# Fitting a minibinder to the loops of a methyltransferase domain

A site built largely from loops poses an awkward chemical problem. Exposed backbone groups and charged side chains lie among small nonpolar patches, and a binder must compensate for the water it displaces from the polar groups. Here the target is a methyltransferase small domain-containing protein from Alphaproteobacteria, and the binder is a helical protein of 63 residues. All structures and binding effects below are computed, not measured.

Target sequence: MQWTTDGFLGGKLRIKQPEKGFRAGSDAVLLAASVDISEDQSLLDVGCGVGTAALCVKWREPYCNVFGLEFQSELAGAARENAVLNELDHKFEILDANIADRQQFKSLFGPNGREFLADAFDHVITNPPFYEEGKAQRSPSEIRTKAHIEGEADLEFWIRFCVARLKPKGSLTVIHRADRLDDLLAHMGEGCGSLKIIPLWPNSTTPAKRVLVQGIKTGKGPLKLLSGVVLHEMDGKPTENAEKLLRSGAPLSQIGN

Starting binder: DDEEFFDKLFDDPKLSRELSRKFAKEKFGYENEEEITDYGYNFQTFYDWFGDEFIEFLREALK

Backbone model:
């Protein structure tokens, strides 16, 4: 397998990732930007890949307690290497596990030292796979075929797993394709309230292709549809807010929402 | 179709990176790969954010 080392956050993070296949991009950075976390809190990234989103959070708050779950051992290994490469490996733990196989969690522990499935986090973030049946990515490439063979979770199961890992009043943030928003809201609404929809607009006139949805476990507030983020000017150049989020690593809360 | 066309290029890392650099230069004036990756841009994200515009660019660049 061939690897590249790419800069993120204007080069402030360096990420080793496979040259071929899924590669971390702006979705991971935007997901990380959506979380407000303090040094005393814990975060779980479900399906963390090579750790890009988790490390963006860790870069912004170096003392918070970060866990990542990744089924593919090569990606999980790279996530650990990336933490070391960026000197962010303190209170940063990657767990090799398939969320569909509860037996794999018996020897794993959460942020409070309990058995993983009996423990809980202040925040969960995830970028779920893009597949209609929940068995494979929607891409017709070989990557979709391999993910189908090894990934048996669908979107509903993925979201339910994420909610189950939250403390009461903990936050779940999901970045996903905007054309699955209705399914995402239905699944998140089963265990979360106070949902916020944050559209990610390609520009000011193009329909959103990605959306962030945040929910609070046991939250009681109504759904809010927020103005979201416009990523590009009409000429295609990044907006000032895109620069702040993607290059400077600013949290979404600093740019208004 | 456009999805099959995209996936064929996606599976060729050298070509897709070259096309990404060309698109970024034309679209943003970026001259090097670091400028691209520093924003979290890659071949897939250009398709995600620019859609049919990116596909048309790819078809023209490969003529």
């Amino acid at each position: 397998m061939q690897w590249t080392t790419d800069g993120f956050l204007g080069g402030k993070l360096r990420i080793k990732q496979p040259e071929k296949g899924f590669r971390a991009g702006s979705d991971a950075v935007l997901l990380a930007a959506s979380v407000d976390i303090s040094e005393d809190q814990s975060l779980l990234d479900v399906g963390c890949g090579v750790g890009t989103a988790a490390l963006c959070v860790k870069w912004r708050e170096p003392y918070c307690n970060v866990f990542g779950l990744e089924f593919q051992s090569e990606l999980a290994g790279a996530a650990r290497e990336n933490a070391v490469l960026n000197e962010l490996d303190h209170k940063f733990e990657i767990l090799d596990a398939n969320i569909a196989d509860r037996q794999q969690f018996k020897s794993l522990f959460g942020p409070n030292g309990r058995e993983f499935l009996a423990d809980a986090f202040d925040h969960v973030i995830t970028n779920p796979p893009f597949y209609e049946e929940g068995k494979a990515q929607r891409s017709p490439s070989e990557i979709r075929t391999k993910a189908h063979i090894e990934g048996e979770a669908d979107l509903e199961f993925w979201i339910r797993f994420c909610v189950a890992r939250l403390k009461p009043k903990g936050s779940l943030t999901v970045i996903h394709r905007a054309d699955r928003l209705d399914d995402l809201l239905a699944h998140m609404g089963e265990g979360c309230g106070s949902l916020k929809i944050i559209p990610l607009w390609p520009n000011s006139t193009t329909p959103a292709k990605r959306v962030l949805v945040q929910g609070i476990k046991t939250g009681k507030g109504p759904l809010k549809l927020l103005s979201g983020v416009v990523l590009h000017e009409m000429d295609g150049k990044p907006t000032e807010n895109a620069e702040k989020l993607l290059r400077s690593g600013a949290p979404l809360s600093q740019i208004g929402n | 179709d456009d999805e099959e066309f995209f996936d064929k290029l996606f599976d060729d890392p050298k070509l897709s990176r070259e096309l990404s650099r060309k698109f970024a230069k034309e679209k943003f004036g970026y001259e090097n790969e670091e400028e691209i990756t520093d924003y979290g841009y890659n071949f897939q994200t250009f398709y995600d954010w620019f859609g049919d515009e990116f596909i048309e660019f790819l078809r023209e660049a490969l003529k």

Each step makes substitutions in the working design, the best binder so far, and is judged against it.

## The central loop and its flanking helices

The first step changes G to S at position 40 and F to L at position 50. Binder G40 forms a backbone hydrogen bond with target S26, while F50 rests against target H232 and G236. Is the variant better, worse or tied?

Far worse, by prediction. No reliable bound arrangement emerges, so contacts cannot explain the loss, and neither substitution is kept.

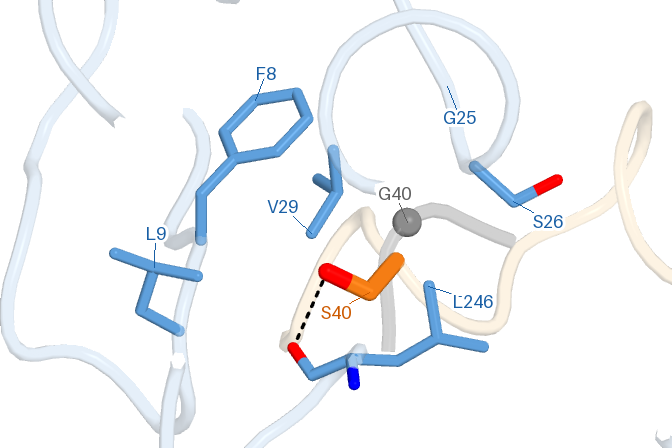
G to S at position 40, with the old side chain gray, the new one orange and target residues, including G25 and S26, blue. Only one of the repeated predictions is pictured each time, with dashes for its possible hydrogen bonds; the text follows the consensus of the predictions, so the two can differ.

The next step pairs D to E at position 11 with F to L at position 50. Binder D11 only grazes target S141, and F50 meets target H232 and G236. Is binding gained or reduced?

Predicted binding is greatly reduced, again without a dependable structure. The leucine common to both steps is a reasonable suspect, but it is never tested alone.

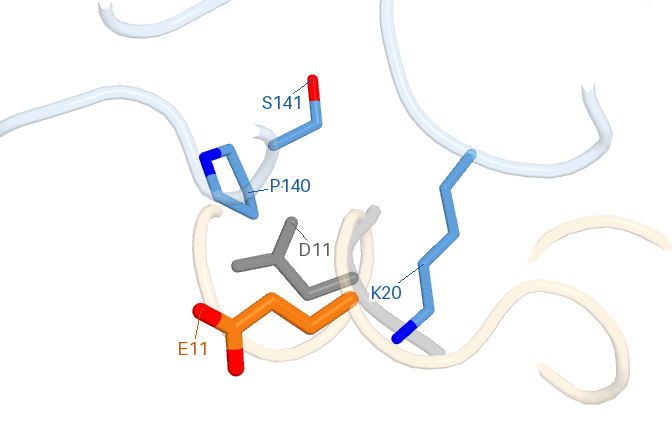
D to E at position 11, with target K20, P140 and S141.

Now take T to Y at position 37 and W to F at position 49. Binder T37 touches target D6 and hydrogen-bonds to the target's G7 backbone. Binder W49 hydrogen-bonds to target S26 amid target L200, P202, R210, L231 and H232. Good idea or bad idea?

Bad idea: modelled binding drops sharply, and the binder cannot be placed with confidence. Either substitution could cost a hydrogen bond, so the blame remains unassigned.

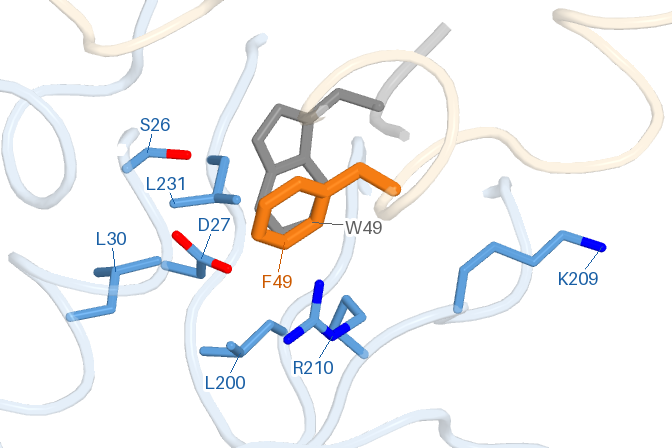
W to F at position 49, with target S26, L200, R210 and L231.

Consider D to G at position 38, still in the starting design. Binder D38 bonds backbone to backbone with target G7, L9 and G10, leans on that G10 and hydrogen-bonds to the target's G11 backbone. Better, worse or a tie?

Far better in the prediction, and G38 enters the working design. The bonds to target G7, L9 and G10 survive, although the G11 bond goes, as does one from binder N42 to target R23. Plausibly, holding a carboxylate against this loop costs more in lost hydration than its contacts repay.

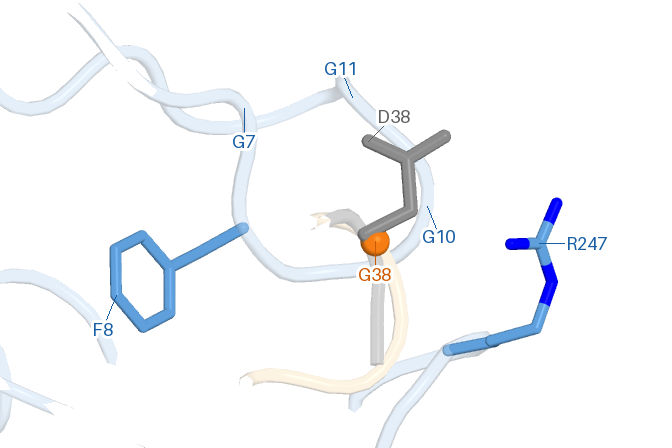
D to G at position 38, with target G7, G10 and G11.

This step combines F to T at position 28 with N to W at position 42. Binder F28 lies against target G236, K237 and P238, and N42 hydrogen-bonds to the backbone of target A24. Does binding rise or fall?

It is predicted to fall steeply, leaving no trustworthy complex to inspect. Lost aromatic packing or crowding by tryptophan could be responsible, and both substitutions are discarded.

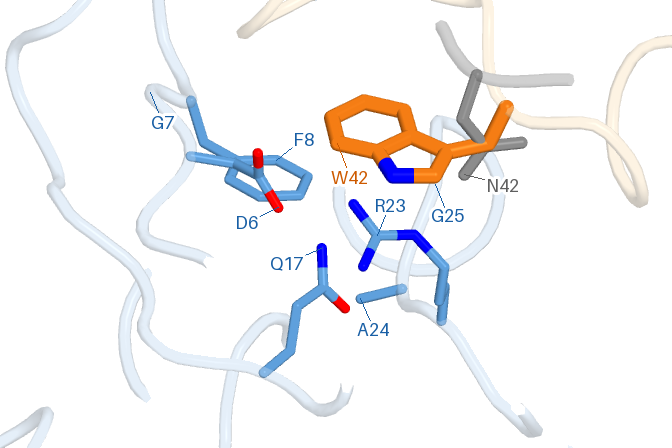
N to W at position 42, with target R23, A24 and G25.

Binder G38 holds target G7, L9 and G10 through backbone alone. Is G to Y at position 38 a good idea or a bad one?

Neither, really: computed binding holds about steady, and glycine stays. Tyrosine preserves the backbone bonds and adds packing against target G7, G10 and G11. Since a large ring fits, the earlier gain probably comes from removing aspartate rather than from glycine's small size.

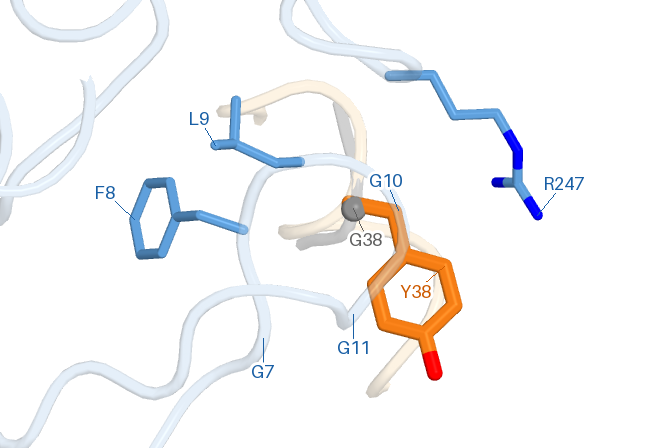
G to Y at position 38, with target G7, L9, G10 and G11.

## Around target R210, H232 and P238

Next comes W to Y at position 49. The binder's tryptophan hydrogen-bonds to target S26 and contacts target L200, P202, R210, L231 and H232. Which tag fits: better, worse or tie?

Better, as modelled, and Y49 is carried forward. It keeps the bond to target S26 and the packing with P202, L231 and H232. Elsewhere, binder K27 reaches target G236 and binder Y30 and E35 bond to target R247, while binder F28 and Y39 give up some contacts. A smaller ring that still hydrogen-bonds may fit more comfortably. Phenylalanine lacks that ability, though its earlier result involves a second substitution.

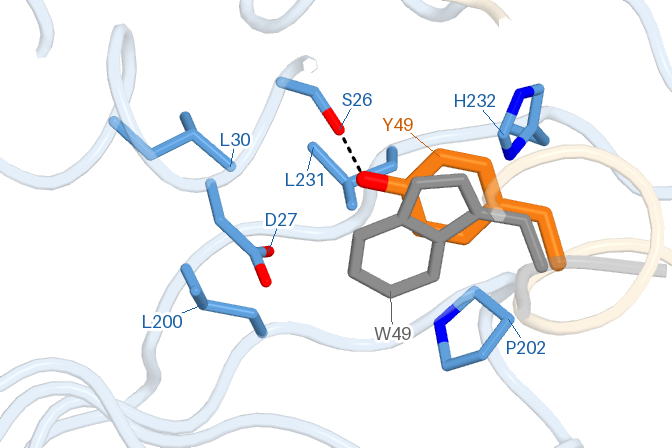
W to Y at position 49, with target S26, P202, L231 and H232.

Binder F28 now rests on target P238. Is binding gained or reduced with F to Q at position 28?

Reduced, by a large predicted margin, so F28 remains. Glutamine makes hydrogen bonds with target G236 and K237 but leaves P238, and the new contacts of binder K27, Y30 and E35 disappear. Polar bonds apparently make a poor replacement for an aromatic face against proline.

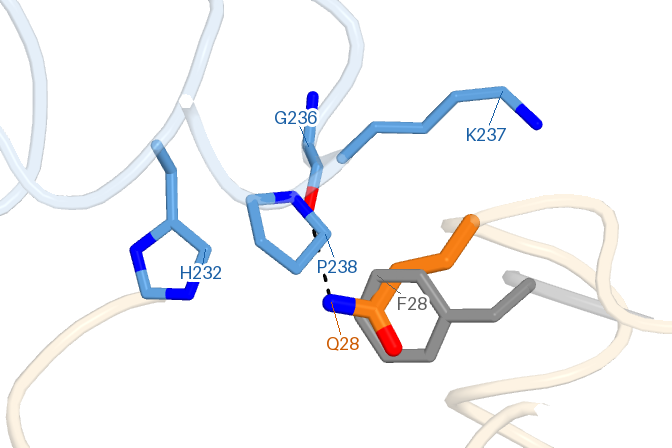
F to Q at position 28, with target G236, K237 and P238.

Take D to M at position 11 together with D to Q at position 48. Binder D11 has no stable partner, while D48 forms a salt bridge with target R210. Good or bad for binding?

Bad: expected affinity drops a long way, and the pair is set aside. Binder M11 touches target S139, and Q48 hydrogen-bonds to target D27 while lying against R210. Losing the salt bridge is a plausible cause, but methionine's share cannot be separated.

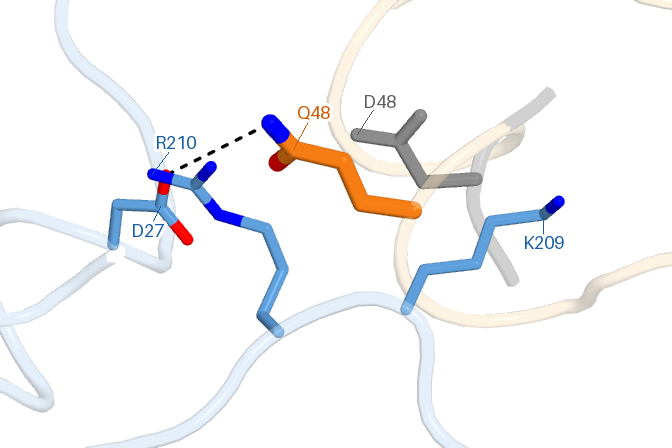
D to Q at position 48, with target D27, K209 and R210.

## The rim of the interface

The following step changes D to L at position 7 and Y to F at position 30. Binder D7 makes no lasting target contact, and Y30 hydrogen-bonds to target R247. Is the result better, worse or tied?

The prediction is better, and both join the working design. Binder L7 settles against target R138, S139, P140 and I143, while F30 has no steady partner. Binder E3 and F6 also reach target P140, and D11 forms a salt bridge with target R138. A nonpolar side chain may help seat the first helix on this loop, although neither substitution is isolated.

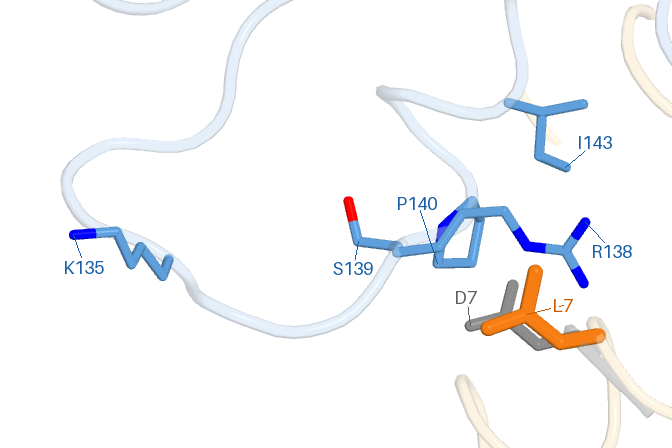
D to L at position 7, with target R138, S139, P140 and I143.

Consider E to D at position 3 with K to R at position 27. Binder E3 touches target P140, and K27 touches target G236. Is binding gained or reduced?

Reduced, according to the computation, so neither is kept. Binder D3 only brushes target I143, R27 only brushes target K237, and binder L7 loses much of its packing. Both charges are conserved, which suggests that length or shape matters at one or both positions.

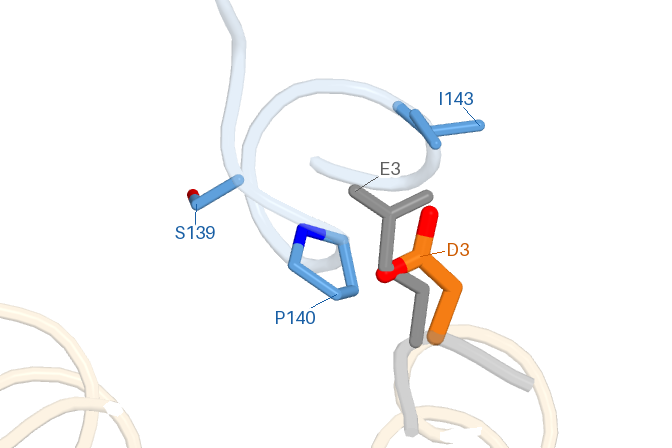
E to D at position 3, with target S139, P140 and I143.

Binder R17 lies against target E19 and forms a salt bridge with it. Is R to A at position 17 a good idea or a bad one?

Neither: predicted binding scarcely moves, and R17 stays. Alanine has no persistent contact with the target. The bridge is perhaps exposed enough that water replaces it at little cost.

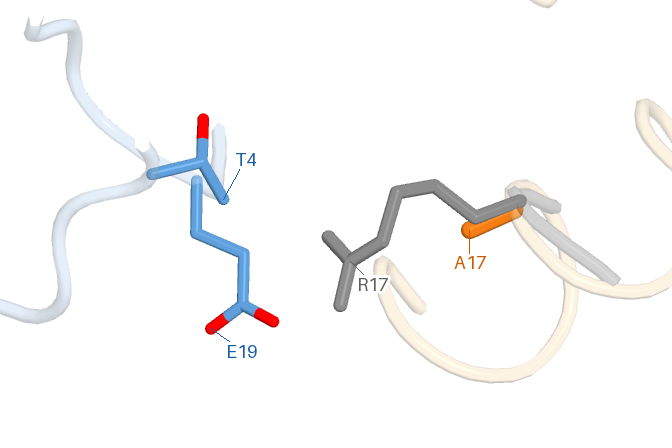
R to A at position 17, with target T4 and E19.

Now try T to K at position 37. The binder's threonine touches target D6 and hydrogen-bonds to the backbone of target G7. Better, worse or a tie?

Far worse in the model, so T37 is retained. Lysine gains a salt bridge with target D6 but loses the G7 bond, and binder E3 and L7 lose contacts on the target's P140 loop. A short hydrogen bond to backbone may position the binder more precisely than a flexible charge pair.

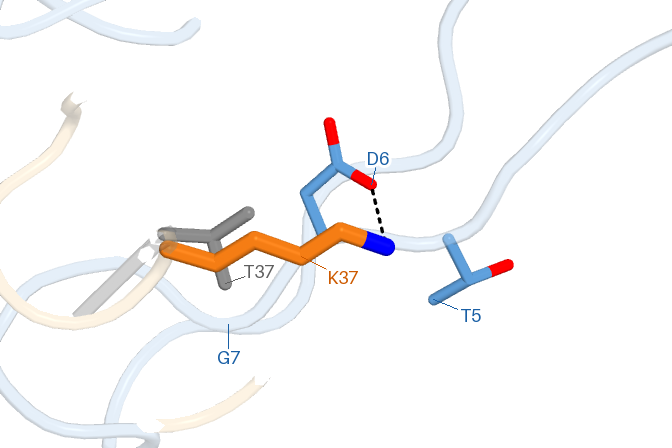
T to K at position 37, with target T5, D6 and G7.

Binder P13 sits against target E19. Does binding rise or fall with P to K at position 13?

It is expected to fall, and proline stays. Lysine contacts target K20 instead, while binder E3 and F6 leave target P140 and L7 leaves target R138. Proline's rigidity may help orient the neighbouring first helix.

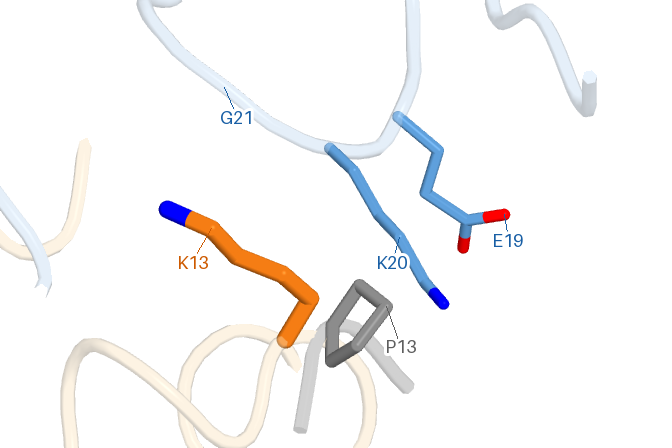
P to K at position 13, with target E19, K20 and G21.

Binder Q44 hydrogen-bonds to the backbone of target P140. Is Q to Y at position 44 good or bad for binding?

Neither, as modelled binding is about level, and Q44 remains. Tyrosine keeps the bond and adds packing with target P140, I143 and R144. Meanwhile binder D48 approaches the like-charged target D27, and F50 loses target G236, which may offset the gain.

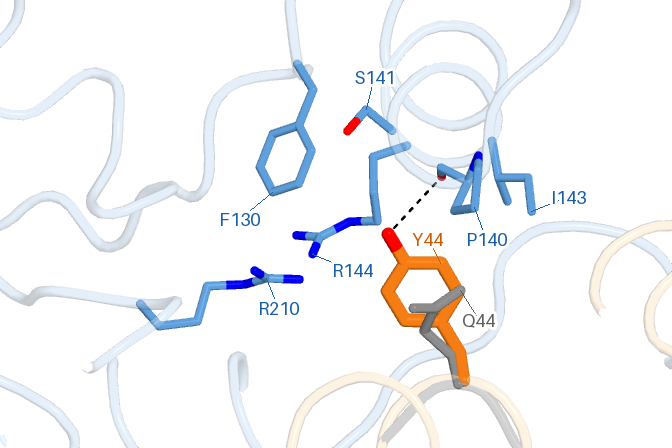
Q to Y at position 44, with target P140, I143 and R144.

## The whole interface

The best design carries D to L at position 7, Y to F at position 30, D to G at position 38 and W to Y at position 49. It is predicted to bind far better than the start, with a confidently modelled interface.

Final binder: DDEEFFLKLFDDPKLSRELSRKFAKEKFGFENEEEITGYGYNFQTFYDYFGDEFIEFLREALK

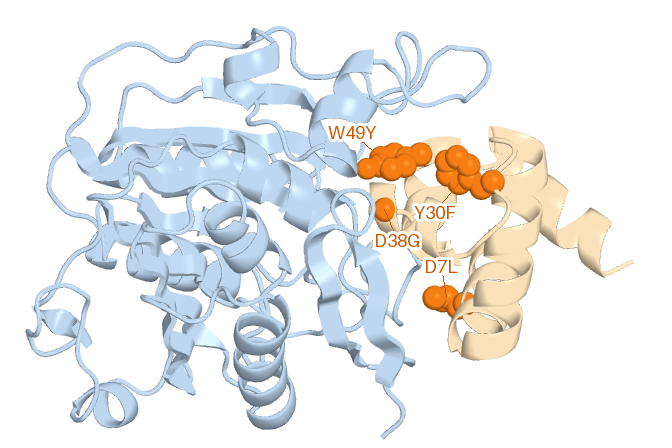
The final complex, with the target pale blue, the binder pale orange and side chains that differ from the start as orange spheres.

The predictions favor a binder that hydrogen-bonds to the target's backbone through positions 37, 38, 40 and 42. Threonine suits position 37, and position 38 accepts uncharged residues as different as glycine and tyrosine. They also favor aromatic rings: binder F28 against target P238, and binder Y49 bonding to target S26 beside P202, L231 and H232. Proline is preferred to lysine at position 13.

Paired substitutions give more tentative support to a nonpolar binder L7 by target P140, an acidic D48 facing target R210, and keeping binder G40, N42 and F50. Positions 17 and 44 tolerate the changes tried. The predictions argue against aspartate at 38, lysine at 37 and glutamine at 28, even though each offers polar contacts of its own.